Designing a nanobody against a Peribacillus deserti histidine kinase

A loop phenylalanine was the only aromatic residue in the binding site on this target, a histidine kinase from Peribacillus deserti, possibly represented by just one domain. The rest of the site mixed aliphatic, acidic and small polar side chains on strands and loops. All structures and binding effects described here were computed by a model, and none is an experimental finding.

Target sequence: MNNKLFIIISIFLVLTGGCTDKTVIHKRDTDYSSVEPHTLSGKEKNLLQLTTIEPSELLVYNVHLIKEHKVNVKVDYYKNKELKQTFINMTSSLKKGDSLISAGFDNLPGDPQNKRIWFAAMGGAKGSTVESMDINKGTASSIISINDKKELLHDKYTVIGVYIQNSFETDLHTVTLENEHSLDTILKENENVYMISFRIKGS

Starting nanobody: DVQLVESGGGVVQPGGSLRLSCVASGYTSGIILVGWYRQAPGKEREKVAHITNRGGTAYADSAKGRFTISRDESKNTVYLQMNSLRPEDTAAYYCRAIDQFKADPYWGQGTLVTVSS

Folding the sequences together gives this model.
Amino acid sequence: MNNKLFIIISIFLVLTGGCTDKTVIHKRDTDYSSVEPHTLSGKEKNLLQLTTIEPSELLVYNVHLIKEHKVNVKVDYYKNKELKQTFINMTSSLKKGDSLISAGFDNLPGDPQNKRIWFAAMGGAKGSTVESMDINKGTASSIISINDKKELLHDKYTVIGVYIQNSFETDLHTVTLENEHSLDTILKENENVYMISFRIKGS
Amino acid sequence: DVQLVESGGGVVQPGGSLRLSCVASGYTSGIILVGWYRQAPGKEREKVAHITNRGGTAYADSAKGRFTISRDESKNTVYLQMNSLRPEDTAAYYCRAIDQFKADPYWGQGTLVTVSS
């Protein structure tokens, strides 16, 4: 009758046997910081429709941090593969866990130069920069986003979105945003490329 | 894999109207731009209009003010409404789609438009 404590200990070891489980351990969301696209819910879309501001292009991402970090978002403009200007270069702090960030632009019709405003928002901070639109940049455009979760490495930019703008006659050339080769292809094959990138800054 | 099927071509008098349809089937979620192209006999194929997955549209100078491209996402269909048709609009009209995951675009088989008295 004195095996009751031993049986309870054995039962606890079996119940906690998940720690000694022979299952292959895969990298989980809580093990690394990441960024992934956030698809707006119907409720979120309805809320945006109730505002007086609907951006021309809006990308939203969920950023998961394993600890609090300073983070940076930037928007770099390339013309014919050459970096011409950085429109956004914004640093903010994000807490451990999940946070939404956004980037995009809005066209300002009725302005004599048809200006475009690039923006980003994260951690309660907002940044924006006016770009004077040149009517010769073209009307063929597309926005490309990452299509899955990407691991965030410290002090390394991850390109999370790309806006391409070509003349009417020039095809839009896109590939999945996977690696530096994909980015080089986009830069080589398109006239105007805006890269939206995100970095965890060294603490 | 995506297939594009055009329809709505035909014979019409000058000043008339036609609406072309391009129905996409298969895995269409990667399509980022759909365009209409045309090729008249003895001429090179030319772009007429496009619509992006964000709803942005653009037109060739020859089409502006007369043609309208639009999309019905629920039917996976892109339309080209052609008004005030002229004899020089006579051509085979082709639908073309760009997929963000594929190097080569998709083409339809074409639909014939004839504008004559």
């Amino acid at each position: 009758m004195n095996n009751k404590l031993f049986i309870i200990i054995s039962i606890f070891l079996v119940l906690t046997g998940g720690c000694t489980d022979k299952t292959v351990i895969h990298k989980r969301d809580t093990d690394y910081s990441s960024v992934e696209p956030h698809t707006l819910s119907g409720k979120e879309k309805n809320l945006l429709q109730l505002t007086t501001i609907e951006p021309s292009e809006l990308l939203v991402y969920n950023v998961h941090l394993i600890k609090e970090h300073k983070v940076n978002v930037k928007v770099d403009y390339y013309k014919n593969k050459e970096l011409k200007q950085t429109f956004i270069n914004m640093t903010s702090s994000l807490k451990k866990g999940d946070s939404l960030i956004s980037a995009g632009f809005d066209n300002l019709p009725g302005d004599p130069q048809n200006k475009r405003i690039w923006f980003a928002a994260m951690g309660g901070a907002k940044g924006s920069t006016v770009e004077s639109m040149d009517i010769n940049k073209g009307t063929a455009s597309s926005i490309i986003s990452i299509n899955d979760k990407k691991e965030l490495l410290h002090d390394k930019y991850t390109v999370i979105g790309v806006y391409i703008q070509n003349s009417f006659e020039t095809d839009l050339h896109t590939v999945t945003l996977e690696n530096e080769h994909s980015l080089d292809t986009i830069l080589k094959e398109n006239e105007n490329v805006y890269m939206i990138s995100f970095r965890i800054k060294g603490s | 894999d995506v297939q594009l099927v055009e329809s709505g071509g035909g014979v019409v008098q000058p000043g008339g109207s036609l609406r072309l349809s391009c129905v996409a089937s298969g895995y269409t979620s990667g399509i980022i731009l759909v365009g209409w192209y045309r090729q008249a006999p003895g001429k090179e194929r030319e772009k007429v209009a496009h619509i992006t997955n964000r709803g942005g549209t653009a037109y060739a100078d020859s089409a502006k003010g007369r043609f309208t491209i639009s999309r019905d996402e629920s039917k996976n269909t892109v339309y080209l409404q052609m008004n005030s048709l002229r004899p020089e609009d006579t051509a085979a009209y082709y639908c073309r789609a760009i997929d963000q995951f594929k190097a080569d675009p998709y083409w339809g088989q074409g639909t014939l438009v004839t504008v004559s008295s």

Numbering runs sequentially along each chain, without an antibody scheme. Initially, the binder's Lys47, His50, Ala58 and Ala60 surrounded the target's Phe168. Binder Arg54, in the CDR2 loop, formed a salt bridge with target Glu57, and Arg96, in CDR3, formed another with Asp171. Every substitution was made in the binder, and each candidate was compared with the working design, the best so far.

The first candidate changed histidine 50 to threonine and arginine 96 to tyrosine, replacing the ring against the target's Phe168 and the charge paired with Asp171. It was predicted to weaken binding and was dropped. The model found no reliable placement for it, perhaps because threonine is shorter and tyrosine cannot form a salt bridge.

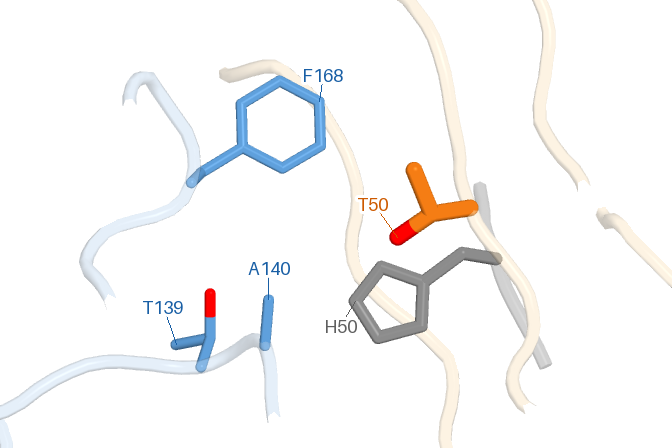
Histidine 50 to threonine near Thr139, Ala140 and Phe168, with the old side chain gray, the new one orange and target residues blue. The close-ups each come from a single predicted structure, whose polar contacts are dashed; the text counts only contacts that most of the models share.

Next came isoleucine 98 to valine and aspartate 99 to leucine, in CDR3, where the old residues grazed the target's Leu172 and Thr174, respectively. The modelled interface improved greatly, and this became the working design. Both new side chains made only light contact, but binder Gln100 gained a hydrogen bond to the Ile143 backbone, while Phe101 settled against Ile144 and bonded through its backbone to Thr174. The pair may have helped by reseating the loop.

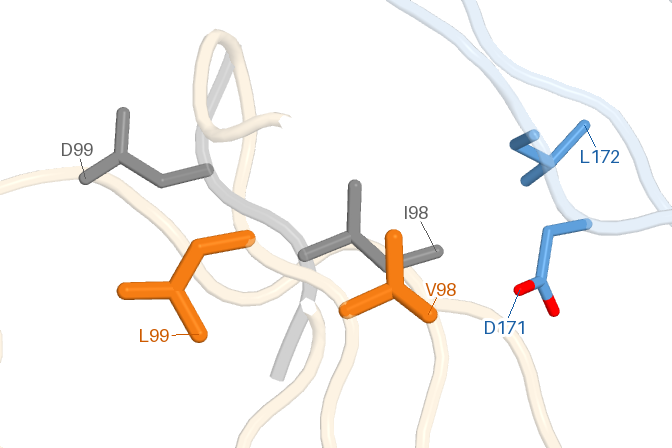
Isoleucine 98 to valine and aspartate 99 to leucine, with target Asp171 and Leu172.

Another candidate combined arginine 96 to tryptophan with phenylalanine 101 to serine. The arginine paired with the target's Asp171, and the phenylalanine lay across Ile144, Thr174, Val175 and Thr176. This came out far behind in the prediction and was discarded. Its position on the target was uncertain; losing either the charge or the broad nonpolar ring could have been responsible.

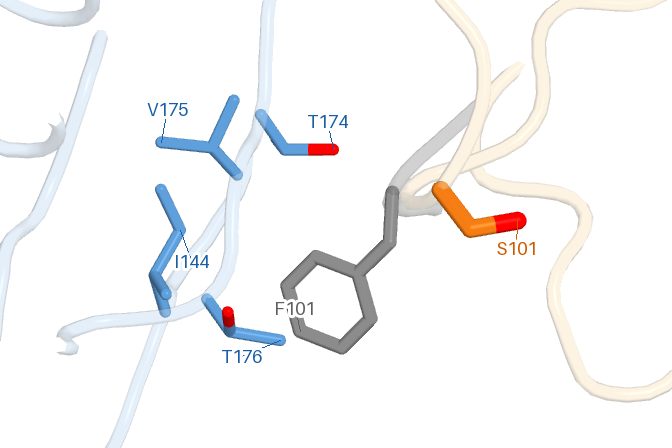
Phenylalanine 101 to serine, overlaid on the earlier pose beside target Ile144, Thr174, Val175 and Thr176.

Leucine 33 to valine, at a CDR1 residue resting on the target's Leu172, was tried with phenylalanine 101 to leucine, over the Ile144 patch. The pair was predicted to be very damaging and was not kept. No dependable complex emerged, hinting that nonpolar character alone was insufficient at one or both positions.

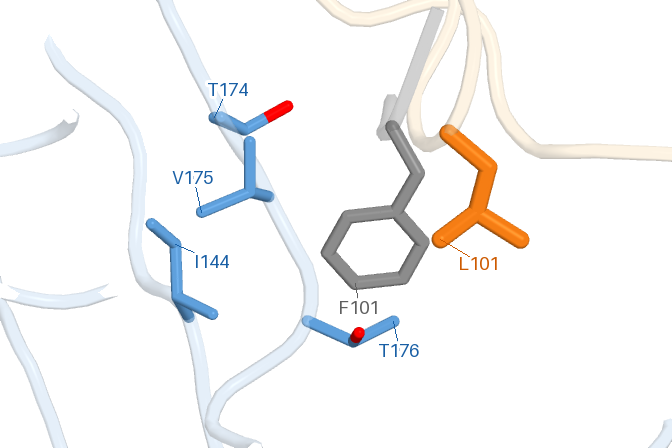
Phenylalanine 101 to leucine, superimposed on the earlier pose with target Ile144, Thr174, Val175 and Thr176.

The following candidate changed threonine 52 to isoleucine and valine 98 to threonine. The former lay against the target's Ala140, and the latter brushed Asp171 and Leu172. Binding was predicted to strengthen greatly, and both were carried forward. Thr98 sat against Asp171 and hydrogen-bonded to it, while Ile52 only skimmed Thr139, Ala140 and Ser141. Threonine resembles valine in shape but offers a hydroxyl to the carboxylate, a plausible benefit, though not tested alone. The gain came despite binder His50 and Gln100 losing hydrogen bonds to the target backbone.

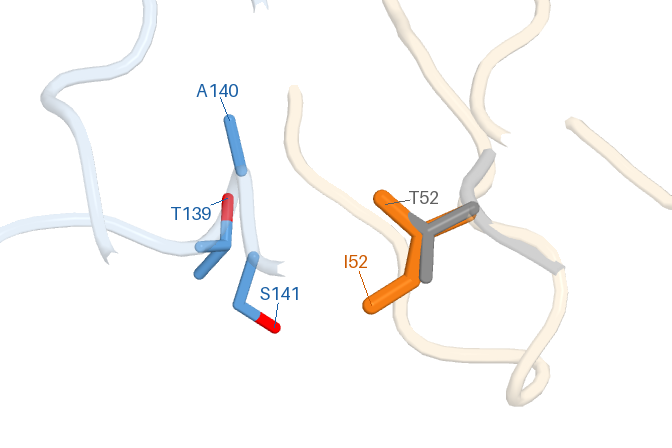
Threonine 52 to isoleucine beside target Thr139, Ala140 and Ser141.

Arginine 96 to histidine and threonine 98 to alanine then replaced the side chains holding the target's Asp171. The prediction put this candidate far behind, so the working design stood. The model could not place it with confidence. Histidine is shorter than arginine and usually neutral, and alanine has no hydroxyl, so the aspartate probably lost its partners.

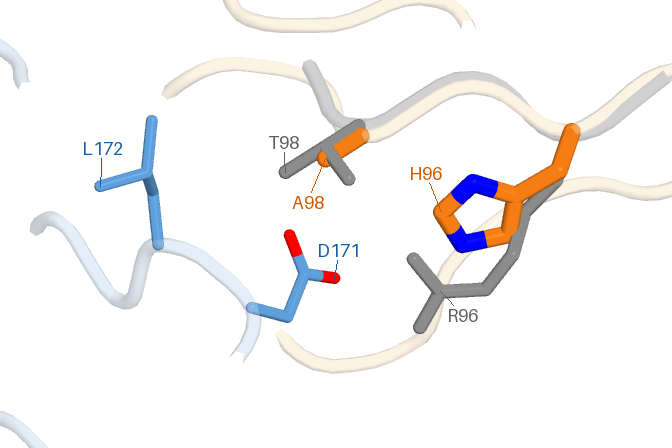
Arginine 96 to histidine and threonine 98 to alanine, laid onto the earlier pose near target Asp171 and Leu172.

In CDR2, arginine 54 to lysine was paired with alanine 58 to glycine. The arginine bridged to the target's Glu57, and the alanine pressed against Thr139 and Phe168. This candidate came out ahead in the prediction and became the working design. Lys54 kept the salt bridge, lay along Glu57 and added a hydrogen bond to the Ser56 backbone. Gly58 made only faint contact, but binder His50 regained its bond to the Thr139 backbone. The slimmer residues may have let the loop sit closer.

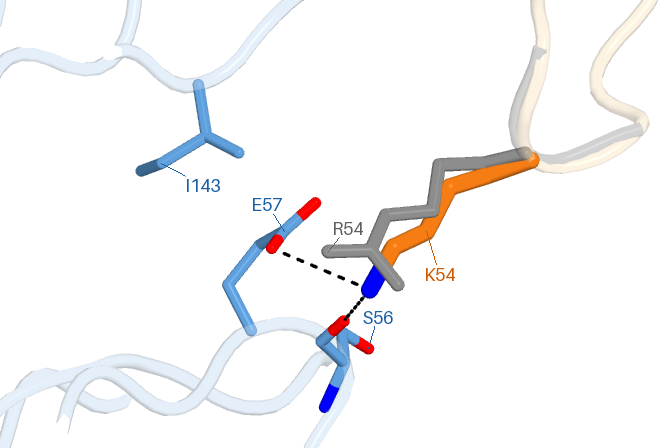
Arginine 54 to lysine with target Ser56, Glu57 and Ile143.

The next substitutions were isoleucine 32 to phenylalanine, at a CDR1 contact with the target's Leu172, and glycine 58 to asparagine, at the edge of Thr139 and Phe168. They were predicted to weaken binding severely and were rejected. No trustworthy pose resulted. Both added bulk, so crowding was a possible cause.

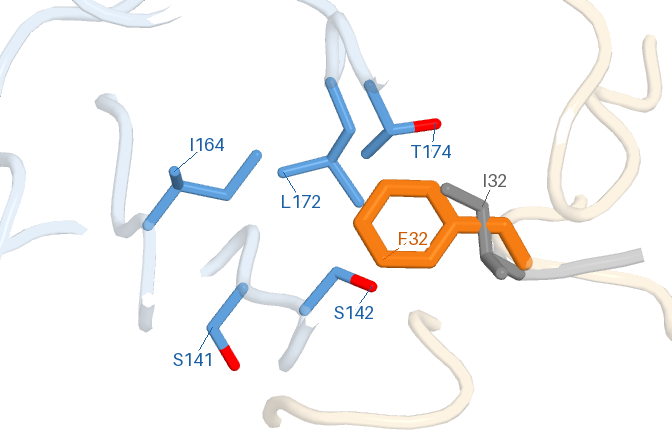
Isoleucine 32 to phenylalanine, overlaid on the earlier pose among target Ser141, Ser142, Ile164, Leu172 and Thr174.

Histidine 50 to serine was then combined with lysine 54 to valine. The histidine hydrogen-bonded to the target's Thr139 and lay against Ala140 and Phe168, while the lysine engaged Ser56 and Glu57. The candidate fell far behind in the prediction and was set aside. Its placement was unreliable, plausibly because serine cannot fill a ring's space and valine has neither lysine's reach nor its charge.

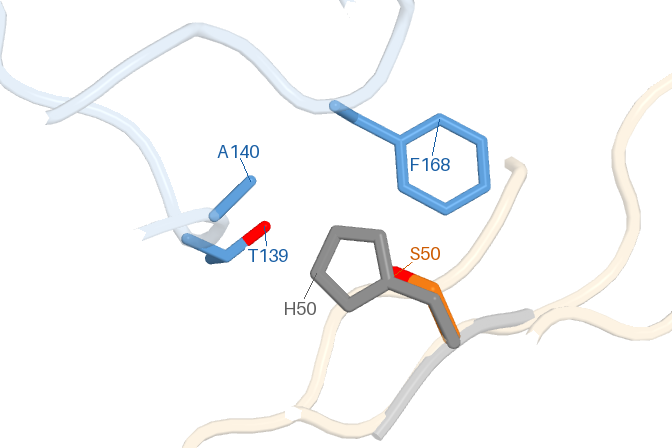
Histidine 50 to serine, superimposed on the earlier pose with target Thr139, Ala140 and Phe168.

Isoleucine 52 to glutamine and lysine 102 to valine altered light contacts, the first with the target's Thr139 to Ser141 stretch and the second with Thr174. The modelled interface deteriorated, and neither was retained. Yet Gln52 hydrogen-bonded to the side chain and backbone of Ser141, Val102 still grazed Thr174, and binder Leu33 gained contact with Ala140. These contacts did not explain the result; new hydrogen bonds need not repay the cost of taking polar groups out of water.

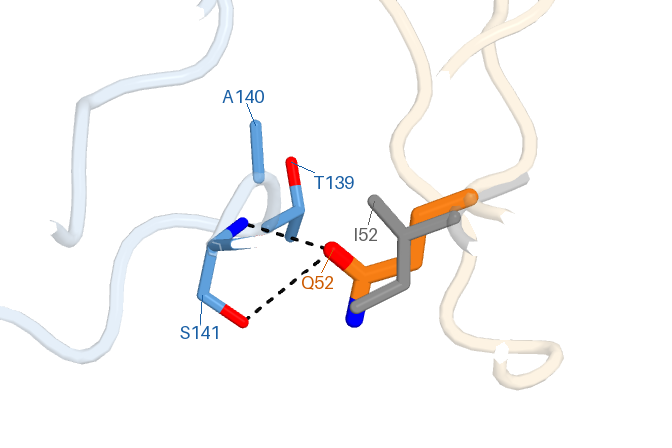
Isoleucine 52 to glutamine beside target Thr139, Ala140 and Ser141.

Leucine 33 to phenylalanine came with phenylalanine 101 to leucine, exchanging the side chain types against the target's Leu172 and its Ile144 patch. The exchange was predicted to be highly damaging and was abandoned. Phe33 still met Leu172, but Leu101 moved to Asn147 and bonded through its backbone to Thr176. Binder Tyr37 and Lys47 picked up Asp171, while Ile32 left Leu172 and His50 lost contacts with Thr139. The nanobody appeared to have shifted into a poorer fit.

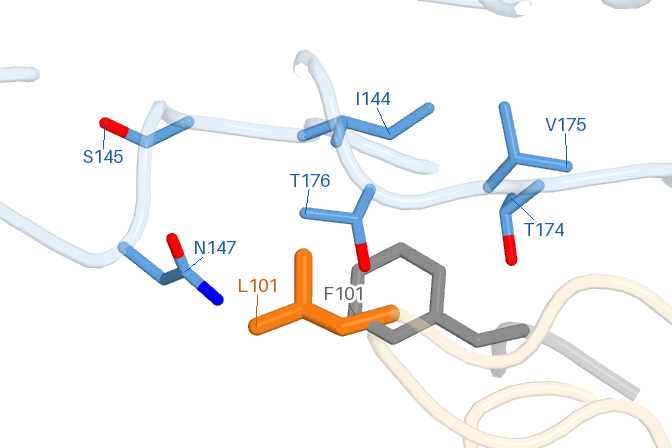
Phenylalanine 101 to leucine with target Ile144, Ser145, Asn147, Thr174, Val175 and Thr176.

Isoleucine 32 to valine and leucine 33 to methionine changed the CDR1 neighbours resting on the target's Leu172. Predicted binding weakened sharply, leaving the working design in place. Met33 kept that contact, but Val32 only brushed it. In CDR3, new backbone bonds to Thr174 appeared, but Thr98 loosened against Asp171 and Phe101 lost its packing with Thr174 and Val175. The CDR1 pair therefore seemed to influence how CDR3 sat.

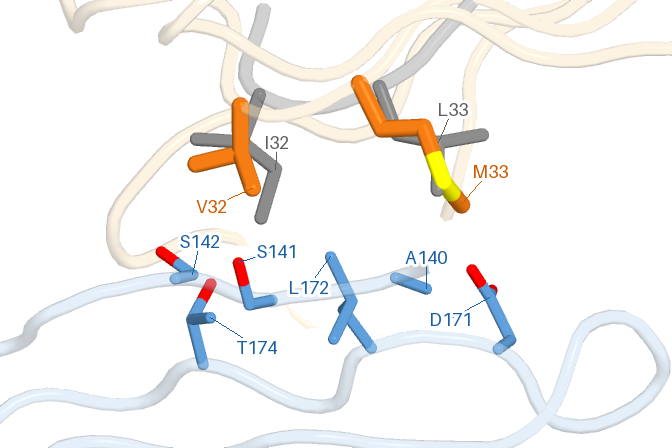
Isoleucine 32 to valine and leucine 33 to methionine near target Ala140, Ser141, Ser142, Asp171, Leu172 and Thr174.

A further candidate joined isoleucine 52 to leucine, at the light contact near the target's Ala140, with phenylalanine 101 to leucine, on the patch of Ile144 and Thr174 to Thr176. The modelled interface deteriorated greatly, and both were discarded. Leu52 remained peripheral, and binder Lys54 lost its bond to Ser56. Leu101 held Thr174 and Val175 but no longer covered Ile144 or Thr176, suggesting that leucine was too small to span the patch.

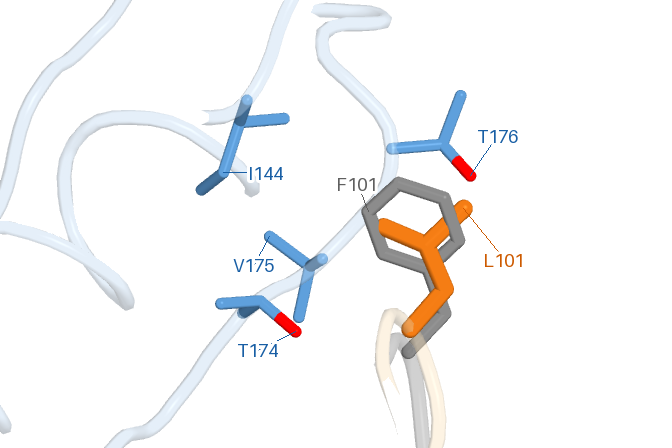
Phenylalanine 101 to leucine against target Ile144, Thr174, Val175 and Thr176.

Threonine 57 to tyrosine and glycine 58 to histidine followed. Both old residues skimmed the target's Thr139, and the glycine also brushed Phe168. Prediction placed the candidate far behind, and it went no further. The model settled on no convincing arrangement, perhaps because the rings lacked room or the loop needed glycine's flexibility.

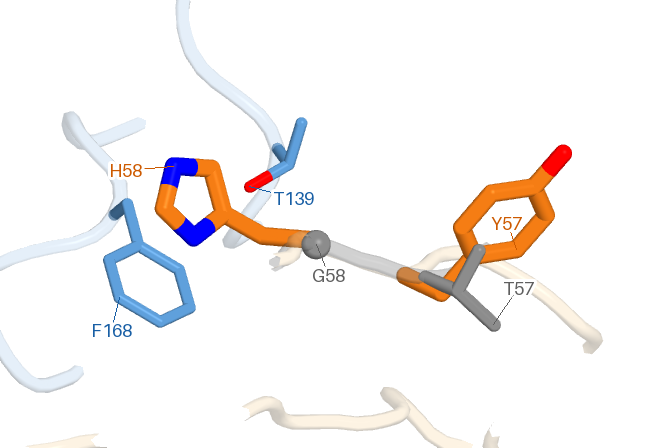
Threonine 57 to tyrosine and glycine 58 to histidine, laid onto the earlier pose near target Thr139 and Phe168.

Tyrosine 59 to isoleucine, at a faint contact with the target's Phe168, accompanied threonine 98 to serine, at the hydrogen bond to Asp171. Together they were predicted to weaken binding greatly and were not adopted. Ile59 still grazed Phe168, and Ser98 kept the hydrogen bond but lost the close packing, while binder Lys54 lost its bond to Ser56. Threonine's methyl group may have mattered alongside its hydroxyl, although the tyrosine's removal could also have been responsible.

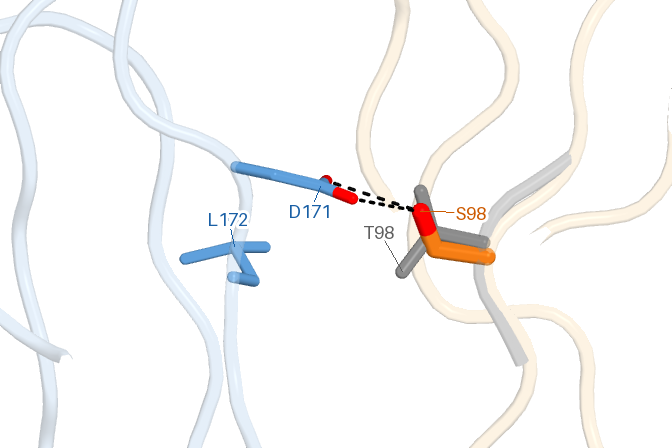
Threonine 98 to serine beside target Asp171 and Leu172.

Leucine 33 to threonine was tested with tyrosine 59 to leucine, replacing residues that rested on the target's Leu172 and brushed Phe168, respectively. This pair was predicted to be severely damaging and was dropped. The binder's position was uncertain. A short polar residue probably suited Leu172 poorly, and the tyrosine may have supported the binder's own structure.

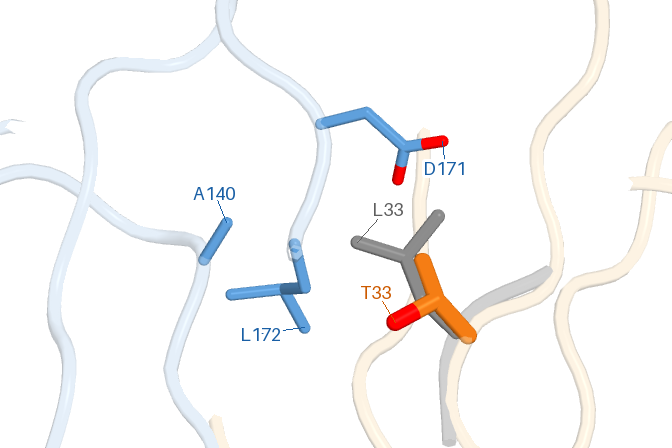
Leucine 33 to threonine, overlaid on the earlier pose with target Ala140, Asp171 and Leu172.

The best design overall was the seventh candidate, which carried Ile52, Lys54, Gly58, Thr98 and Leu99. It came out far ahead of the start in the prediction, with a confidently modelled interface.

Final nanobody: DVQLVESGGGVVQPGGSLRLSCVASGYTSGIILVGWYRQAPGKEREKVAHIINKGGTGYADSAKGRFTISRDESKNTVYLQMNSLRPEDTAAYYCRATLQFKADPYWGQGTLVTVSS

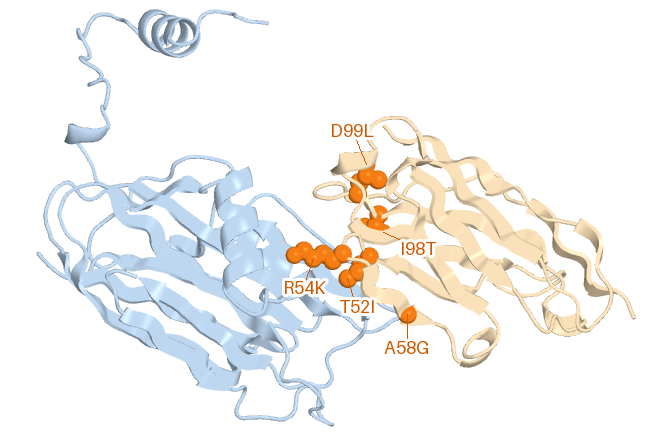
The final complex, with the target pale blue, the binder pale orange and side chains that differ from the start as orange spheres.

Because substitutions came in pairs, preferences at individual positions remain inferences. At the target's acidic residues, the predictions favored positive charge: binder Lys54 at Glu57, and Arg96 at Asp171, supported by the hydroxyl and methyl of Thr98. On nonpolar surfaces they favored particular shapes, with binder Ile32 and Leu33 against Leu172 and the broad Phe101 ring across Ile144 and Thr174 to Thr176. Around the target's Phe168 they favored keeping Lys47, Ala60 and His50, whose polar ring also bonded to Thr139, while Gln100 bonded to the Ile143 backbone in the final model. The predictions argued against removing those positive charges, shrinking His50 or Phe101, reshaping the CDR1 pair, replacing Tyr59 or adding bulk at positions 57 and 58.